A tryptophan on a strand of XisI, a protein from Cyanobacteriota, was touched by all three CDRs of the nanobody discussed here. Every structure and every shift in binding below came from a computational model, and none was measured.

Target: MDSHIIFYRECVKNFLGQYESLQDENSKIELIFDDERMRYMVLWVGWHKYKRIHQCAVHIDIVGDRILIQRNDTEDAIAEKLVEMGISQENILMSFIHPQHQDYEEKEVGVVAAIANAN

Starting nanobody, numbered sequentially rather than by an antibody scheme: QVQLVESGGGMVQPGGSLRLSCAASGFTSAFYIDSWVRRAPGKGPEWVSDITSGGGLTWYADSVKGRFTISRDNAKNTLYLQMNSLKPEDTALYYCAREVIFDEDGTIHWGQGTQVTVSS

Modelled complex:
Amino acid sequence: MDSHIIFYRECVKNFLGQYESLQDENSKIELIFDDERMRYMVLWVGWHKYKRIHQCAVHIDIVGDRILIQRNDTEDAIAEKLVEMGISQENILMSFIHPQHQDYEEKEVGVVAAIANAN
Amino acid sequence: QVQLVESGGGMVQPGGSLRLSCAASGFTSAFYIDSWVRRAPGKGPEWVSDITSGGGLTWYADSVKGRFTISRDNAKNTLYLQMNSLKPEDTALYYCAREVIFDEDGTIHWGQGTQVTVSS
């Protein structure tokens, strides 16, 4: 396994590991780490009052030399945190917009790039 | 110093529409439930709608289902309530609130409210 991939995997798991012990009487965080396929998810599961909570809050893939942030429903600046850990910004991609719409919505892509550059 | 600030209220005729906004700042939690709650003149608070921090799950009071839509824009850290087909009984002071989940203090944070008045 390439040393860059091992480093990416450890950075992603270390960052997402911050959520591991979050739970209360009604809900918890479940970390779903698949190191074989390099898929990493944070699930929020349980109840709030009588309302069912089952939500993927974060989904990160490692594909080749890239980190793909497929979903981030938290207020954490995940891309910025990964850069602080030593991952090059150009290797982190925010995959929020369908490729067909990205050419039409260039200002939306600029917002994603601005988020990745924010500190 | 967390803060929630509502805006977008005003006067509108029955059948009209308004969009409320709630700007959030100073929060550091990744997991919370945002709510719209309203208080009509002479009445207690009435829950309107909830949304999870990621926007993936929403719930509505029966009195507003099909007419109101809760949403959020995480890039702007802003919560919205789109209100359509407004009725006089929707007249109220509308508050946004945030309940931080997995917080030992269990604190619900409230905005100051924005007035919505539906009348001819």

That tryptophan was target W44. Binder F31 and F102 lay against it and target L22 and I29, while binder D50 and R72 formed salt bridges with target K51 and E75, respectively. Each mutant was made from the best nanobody so far, the incumbent.

L57->Q changed a CDR2 leucine that rested on target I53. The mutant ranked better and became the incumbent. Glutamine kept that packing and hydrogen-bonded to the backbone of target R52 and H54, so its amide probably exploited polar groups that leucine could not.

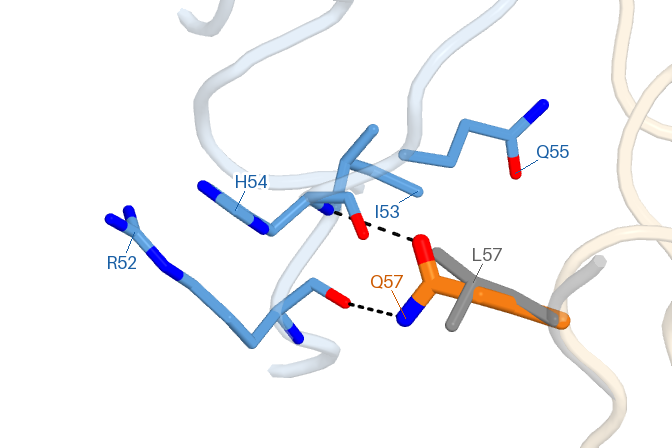
L57->Q beside target R52, I53, H54 and Q55, with the old side chain gray, the new one orange and the target blue. The close-ups each come from a single predicted structure, whose polar contacts are dashed; only those that persist from model to model count as bonds in the text.

S53->W replaced a CDR2 serine whose backbone hydrogen-bonded to target Q55. Computed binding went down sharply. Tryptophan covered target D73, T74 and E75 and bonded to E75, while binder Y32 lost its own bond there. The ring may have been too bulky beside this loop.

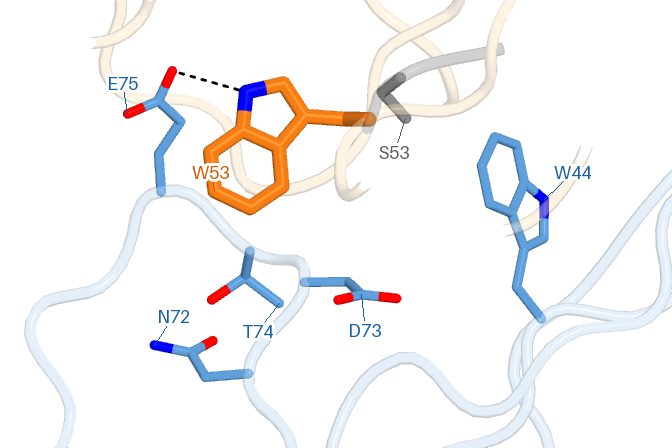
S53->W with target W44 and N72 through E75.

S29->G + G56->N + W59->R + E99->R altered two residues at the interface's fringe, a tryptophan lying on target K51 and I53, and a glutamate bonded to target H48. It ranked far worse, and the model could not place it reliably. Extra positive charge near target K51 was a possible cause, though no mutation was isolated.

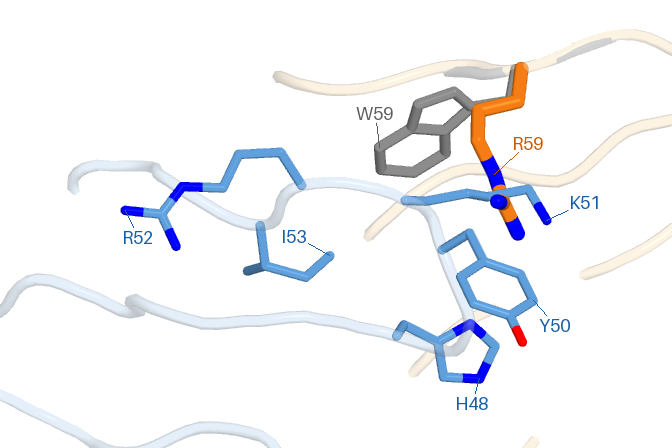
W59->R, overlaid on the earlier design's pose, near target H48, K51 and I53.

S53->K returned to the serine bonded to target Q55. This mutant was predicted to bind much worse. Lysine made a salt bridge with target E75, but binder N77 lost its hydrogen bond to that glutamate. As with tryptophan, a large side chain seemingly displaced an existing partner.

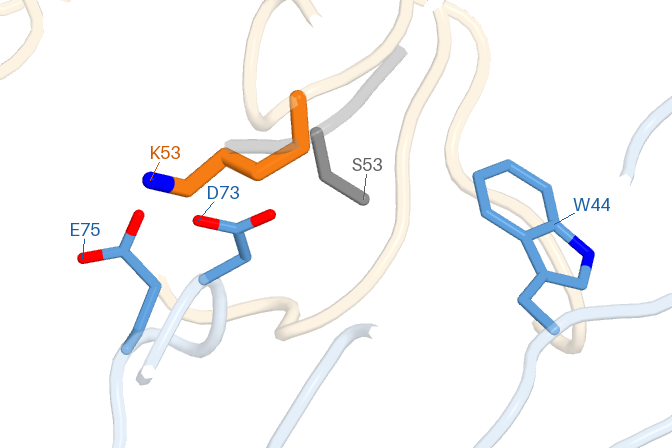
S53->K alongside target W44, D73 and E75.

T107->I involved a CDR3 residue with no consistent target contact. Computed binding was essentially unchanged, and the incumbent stayed. Isoleucine did not engage the target either, which likely explained the indifference.

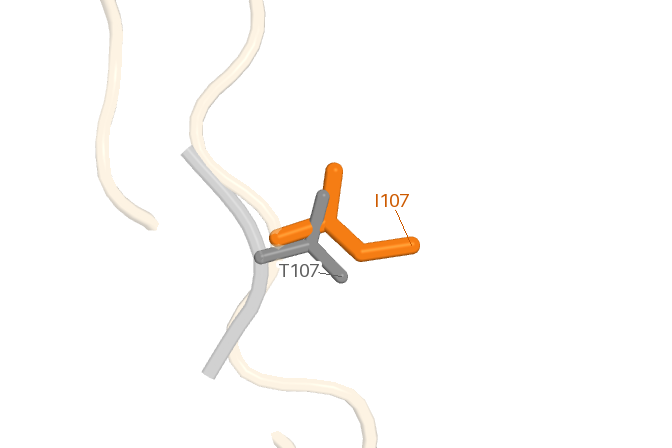
T107->I, with no target residue near enough to draw.

Y32->I swapped out a CDR1 tyrosine that hydrogen-bonded to target E75. It outperformed the incumbent in silico and was kept. Isoleucine packed against E75, binder A30 gained a backbone-to-backbone bond with that residue, and binder F31 reached target T74, although binder T52 and S53 gave up contacts with target Q55. The smaller side chain may have let CDR1 settle closer.

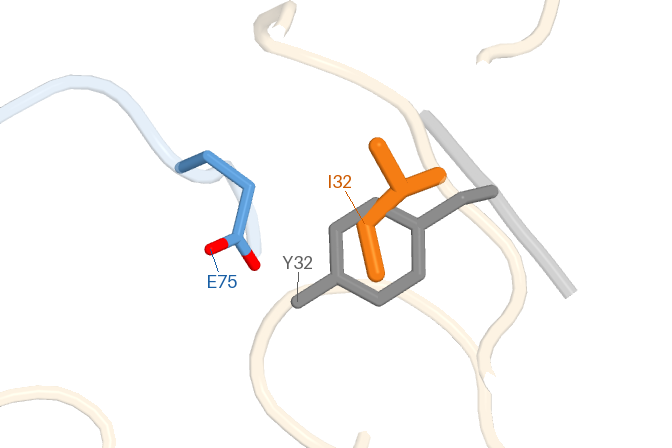
Y32->I next to target E75.

V100->P + F102->Y + T107->I + I108->T reworked CDR3, where of these four only the phenylalanine steadily touched the target, at L22, Q23, D24, S27, K28, I29 and W44. Computed binding went up, and all four mutations were carried forward. Tyrosine retained the packing and added hydrogen bonds to target S27, W44 and the K28 backbone. Its hydroxyl was a plausible contributor, but proline might also have stiffened the loop, and the credit could not be divided.

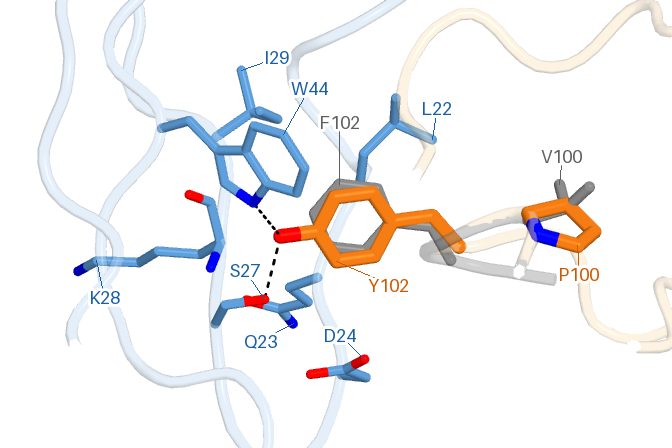
F102->Y and V100->P with target L22, S27, K28, I29 and W44.

I33->L + S53->G + G54->E + Y102->F changed residues touching, in order, target H48, T74 and E75, E75 again, and the pocket beside W44. The mutant ranked far worse. Phenylalanine lost the hydroxyl's bonds, and the new glutamate paired with target R71 but sat near acidic D73. Either the lost bonds or that repulsion could have hurt.

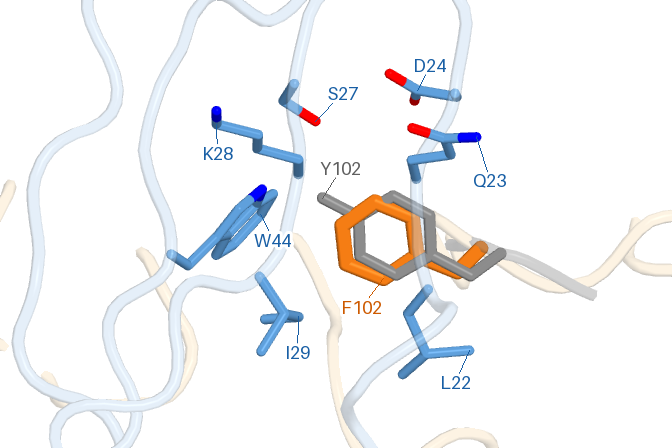
Y102->F among target L22, S27, K28, I29 and W44.

S29->D + G54->R + R98->K + Y102->N replaced a serine and an arginine that grazed target E75, a glycine whose backbone bonded to it, and the pocket tyrosine. It underperformed badly in silico, with no dependable docked structure. Losing the aromatic ring was one suspect, but there were no contacts to confirm it.

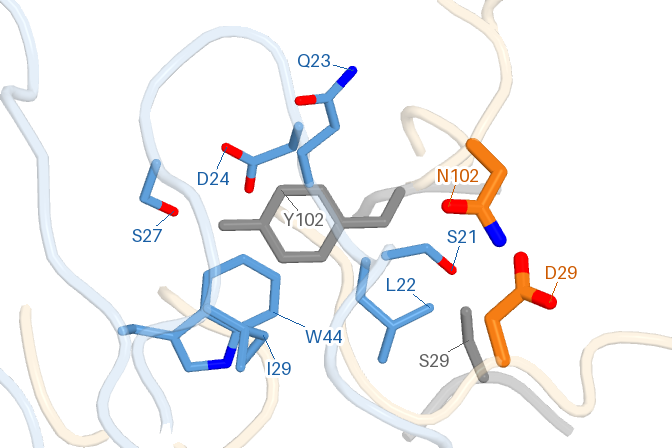
Y102->N and S29->D, shown with target L22, D24, S27 and W44.

I101->L reshaped a CDR3 side chain that leaned on target W44. The mutant was predicted to bind worse. Leucine additionally reached target L22, Q23, D24 and I29, yet binder E99 lost target H48 and approached the like-charged D24. Binder G54 also lost its bond to target E75. Moving one methyl branch apparently shifted the loop at its neighbors' expense.

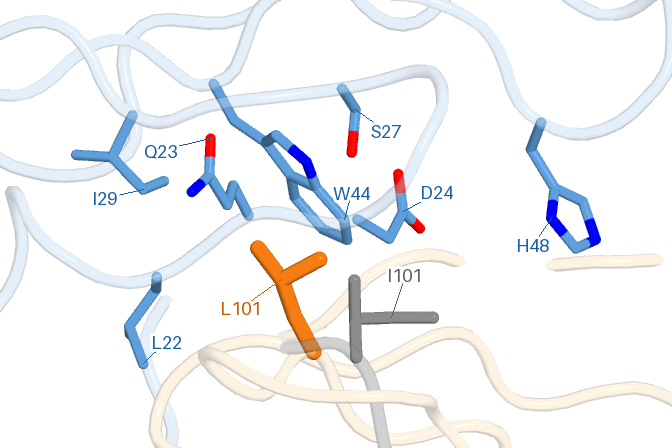
I101->L near target L22, D24, I29, W44 and H48.

I32->H exchanged the isoleucine packed against target E75. Computed binding went down. Histidine hydrogen-bonded to E75 and binder R98 gained a salt bridge there, but binder A30 and S53 lost packing. Since both tyrosine and histidine trailed isoleucine, aliphatic fit seemed to matter more here than a side-chain hydrogen bond.

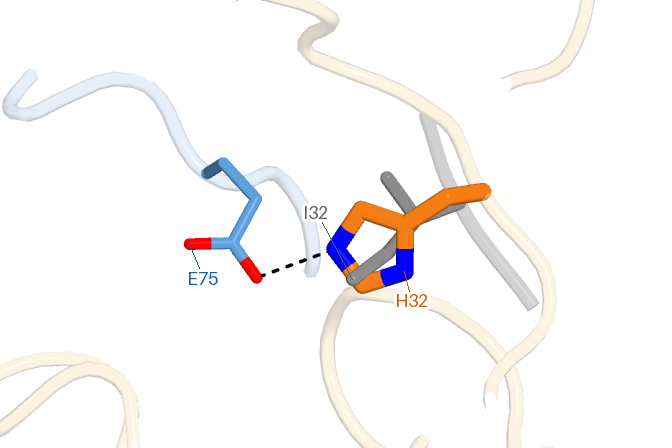
I32->H beside target E75.

G54->H added a side chain to the glycine whose backbone bonded to target E75. It ranked worse. That bond survived and new ones reached the backbone of target N72 and T74, so the contacts did not explain the result. Perhaps the turn needed glycine's conformational freedom.

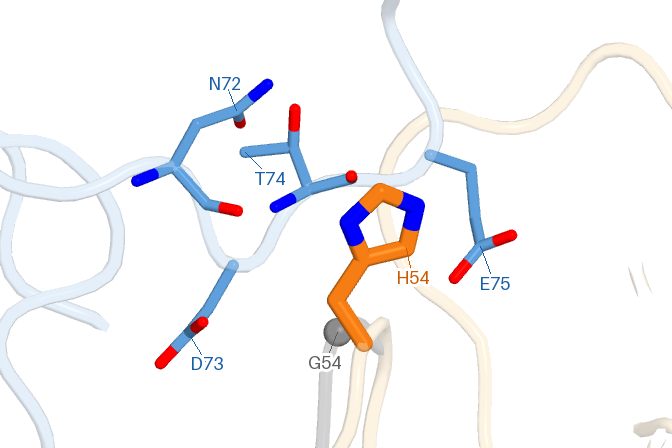
G54->H against target N72, D73, T74 and E75.

A30->R + S53->D + G56->A + Q57->A altered an alanine on target Y19 and E75, a serine on T74 and E75, a peripheral glycine, and the glutamine spanning target R52 through Q55. Computed binding went down steeply. Arginine gained a salt bridge with target D76, but the glutamine's hydrogen bonds vanished and aspartate made only glancing contact. Together, the losses probably outweighed the new charge pair.

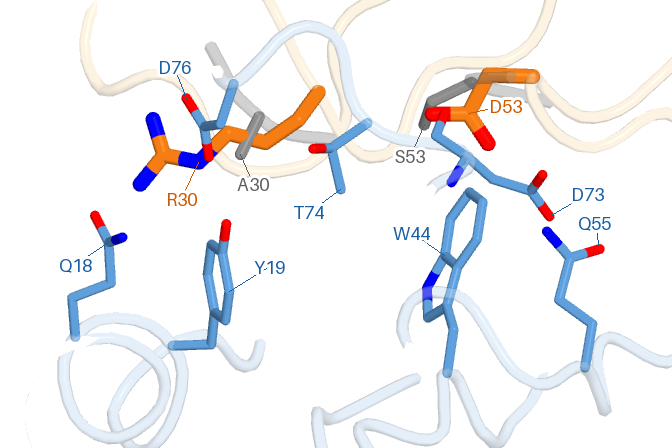
A30->R and S53->D with target Y19, Q55, D73, T74 and D76.

A30->S put a hydroxyl on the alanine that touched target Y19 and shared a backbone bond with E75. It underperformed in silico. Serine kept the backbone bond and added a hydrogen bond to target D76, but left Y19, suggesting that the small nonpolar contact was worth more.

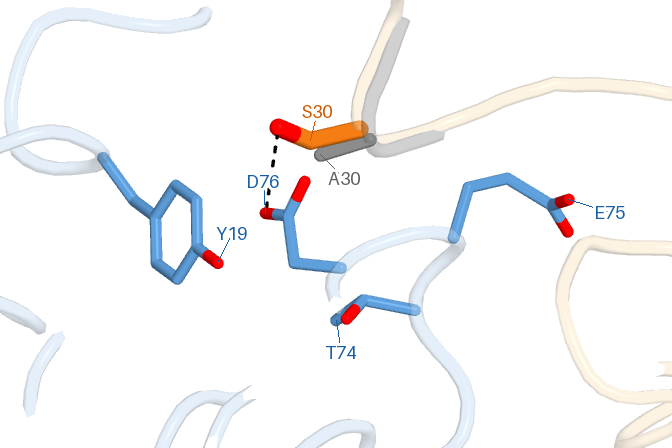
A30->S near target Y19, T74, E75 and D76.

A30->K lengthened the same residue beside target Y19 and E75. This mutant was predicted to bind worse. Lysine retained both contacts and paired with target D76, but came close to target K81, while binder G54 lost its bond to E75. Repulsion and bulk may both have counted against it.

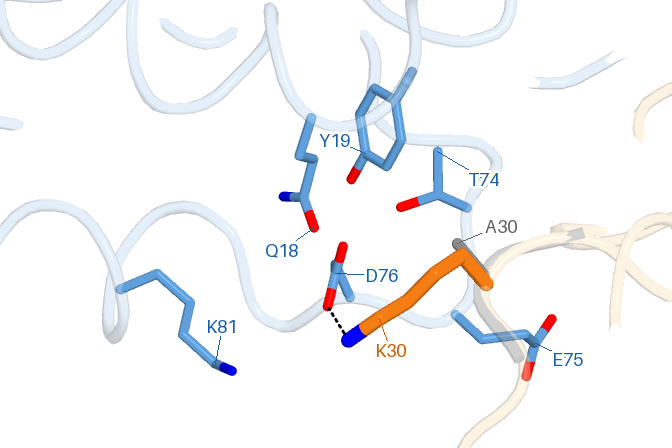
A30->K among target Y19, E75, D76 and K81.

A30->D + I32->S + Q57->S + D103->G changed that alanine, the isoleucine on target E75, the glutamine along target R52 through Q55, and an aspartate without a regular partner. It ranked far worse and yielded no trustworthy binding geometry. An acid near target E75 and D76, plus two shortened contact residues, might have been responsible.

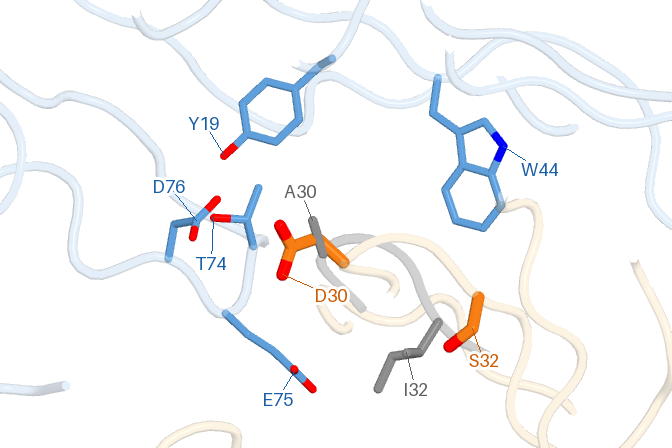
A30->D and I32->S with target Y19, T74, E75 and D76.

The best design overall carried Y32->I + L57->Q + V100->P + F102->Y + T107->I + I108->T. It ranked far better than the starting nanobody, and its interface was modelled with confidence.

Its sequence: QVQLVESGGGMVQPGGSLRLSCAASGFTSAFIIDSWVRRAPGKGPEWVSDITSGGGQTWYADSVKGRFTISRDNAKNTLYLQMNSLKPEDTALYYCAREPIYDEDGITHWGQGTQVTVSS

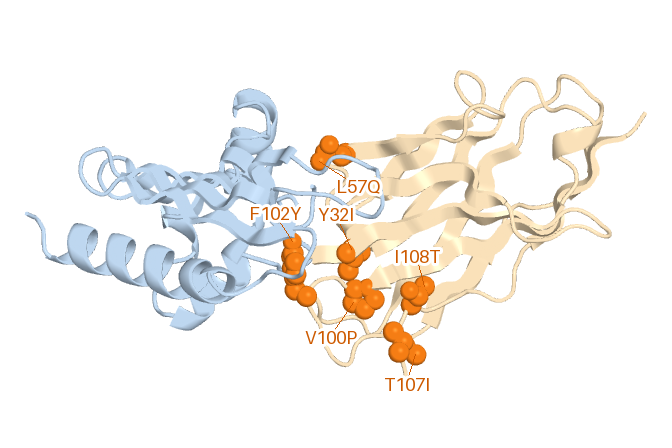
The whole final complex, with the target pale blue, the binder pale orange and the side chains that differ from the start as orange spheres.

For this target, the predictions favored hydrophobic cover around W44, supplied by binder F31, I101 and an aromatic at 102, where tyrosine also offered hydrogen bonds. They favored glutamine at binder 57 to engage exposed target backbone. Binder D50, R72 and E99 provided polar partners for target K51, E75 and H48, respectively, although none was mutated alone.

Around the target's acidic D73 to D76 loop, the predictions preferred compact binder residues: A30, an aliphatic I32, S53 and G54. The things to avoid were bulky or charged side chains at binder 30, 53 and 54, serine at 30, polar rings at 32 and leucine at 101. New salt bridges to that loop repeatedly came with lost contacts elsewhere and weaker predicted binding.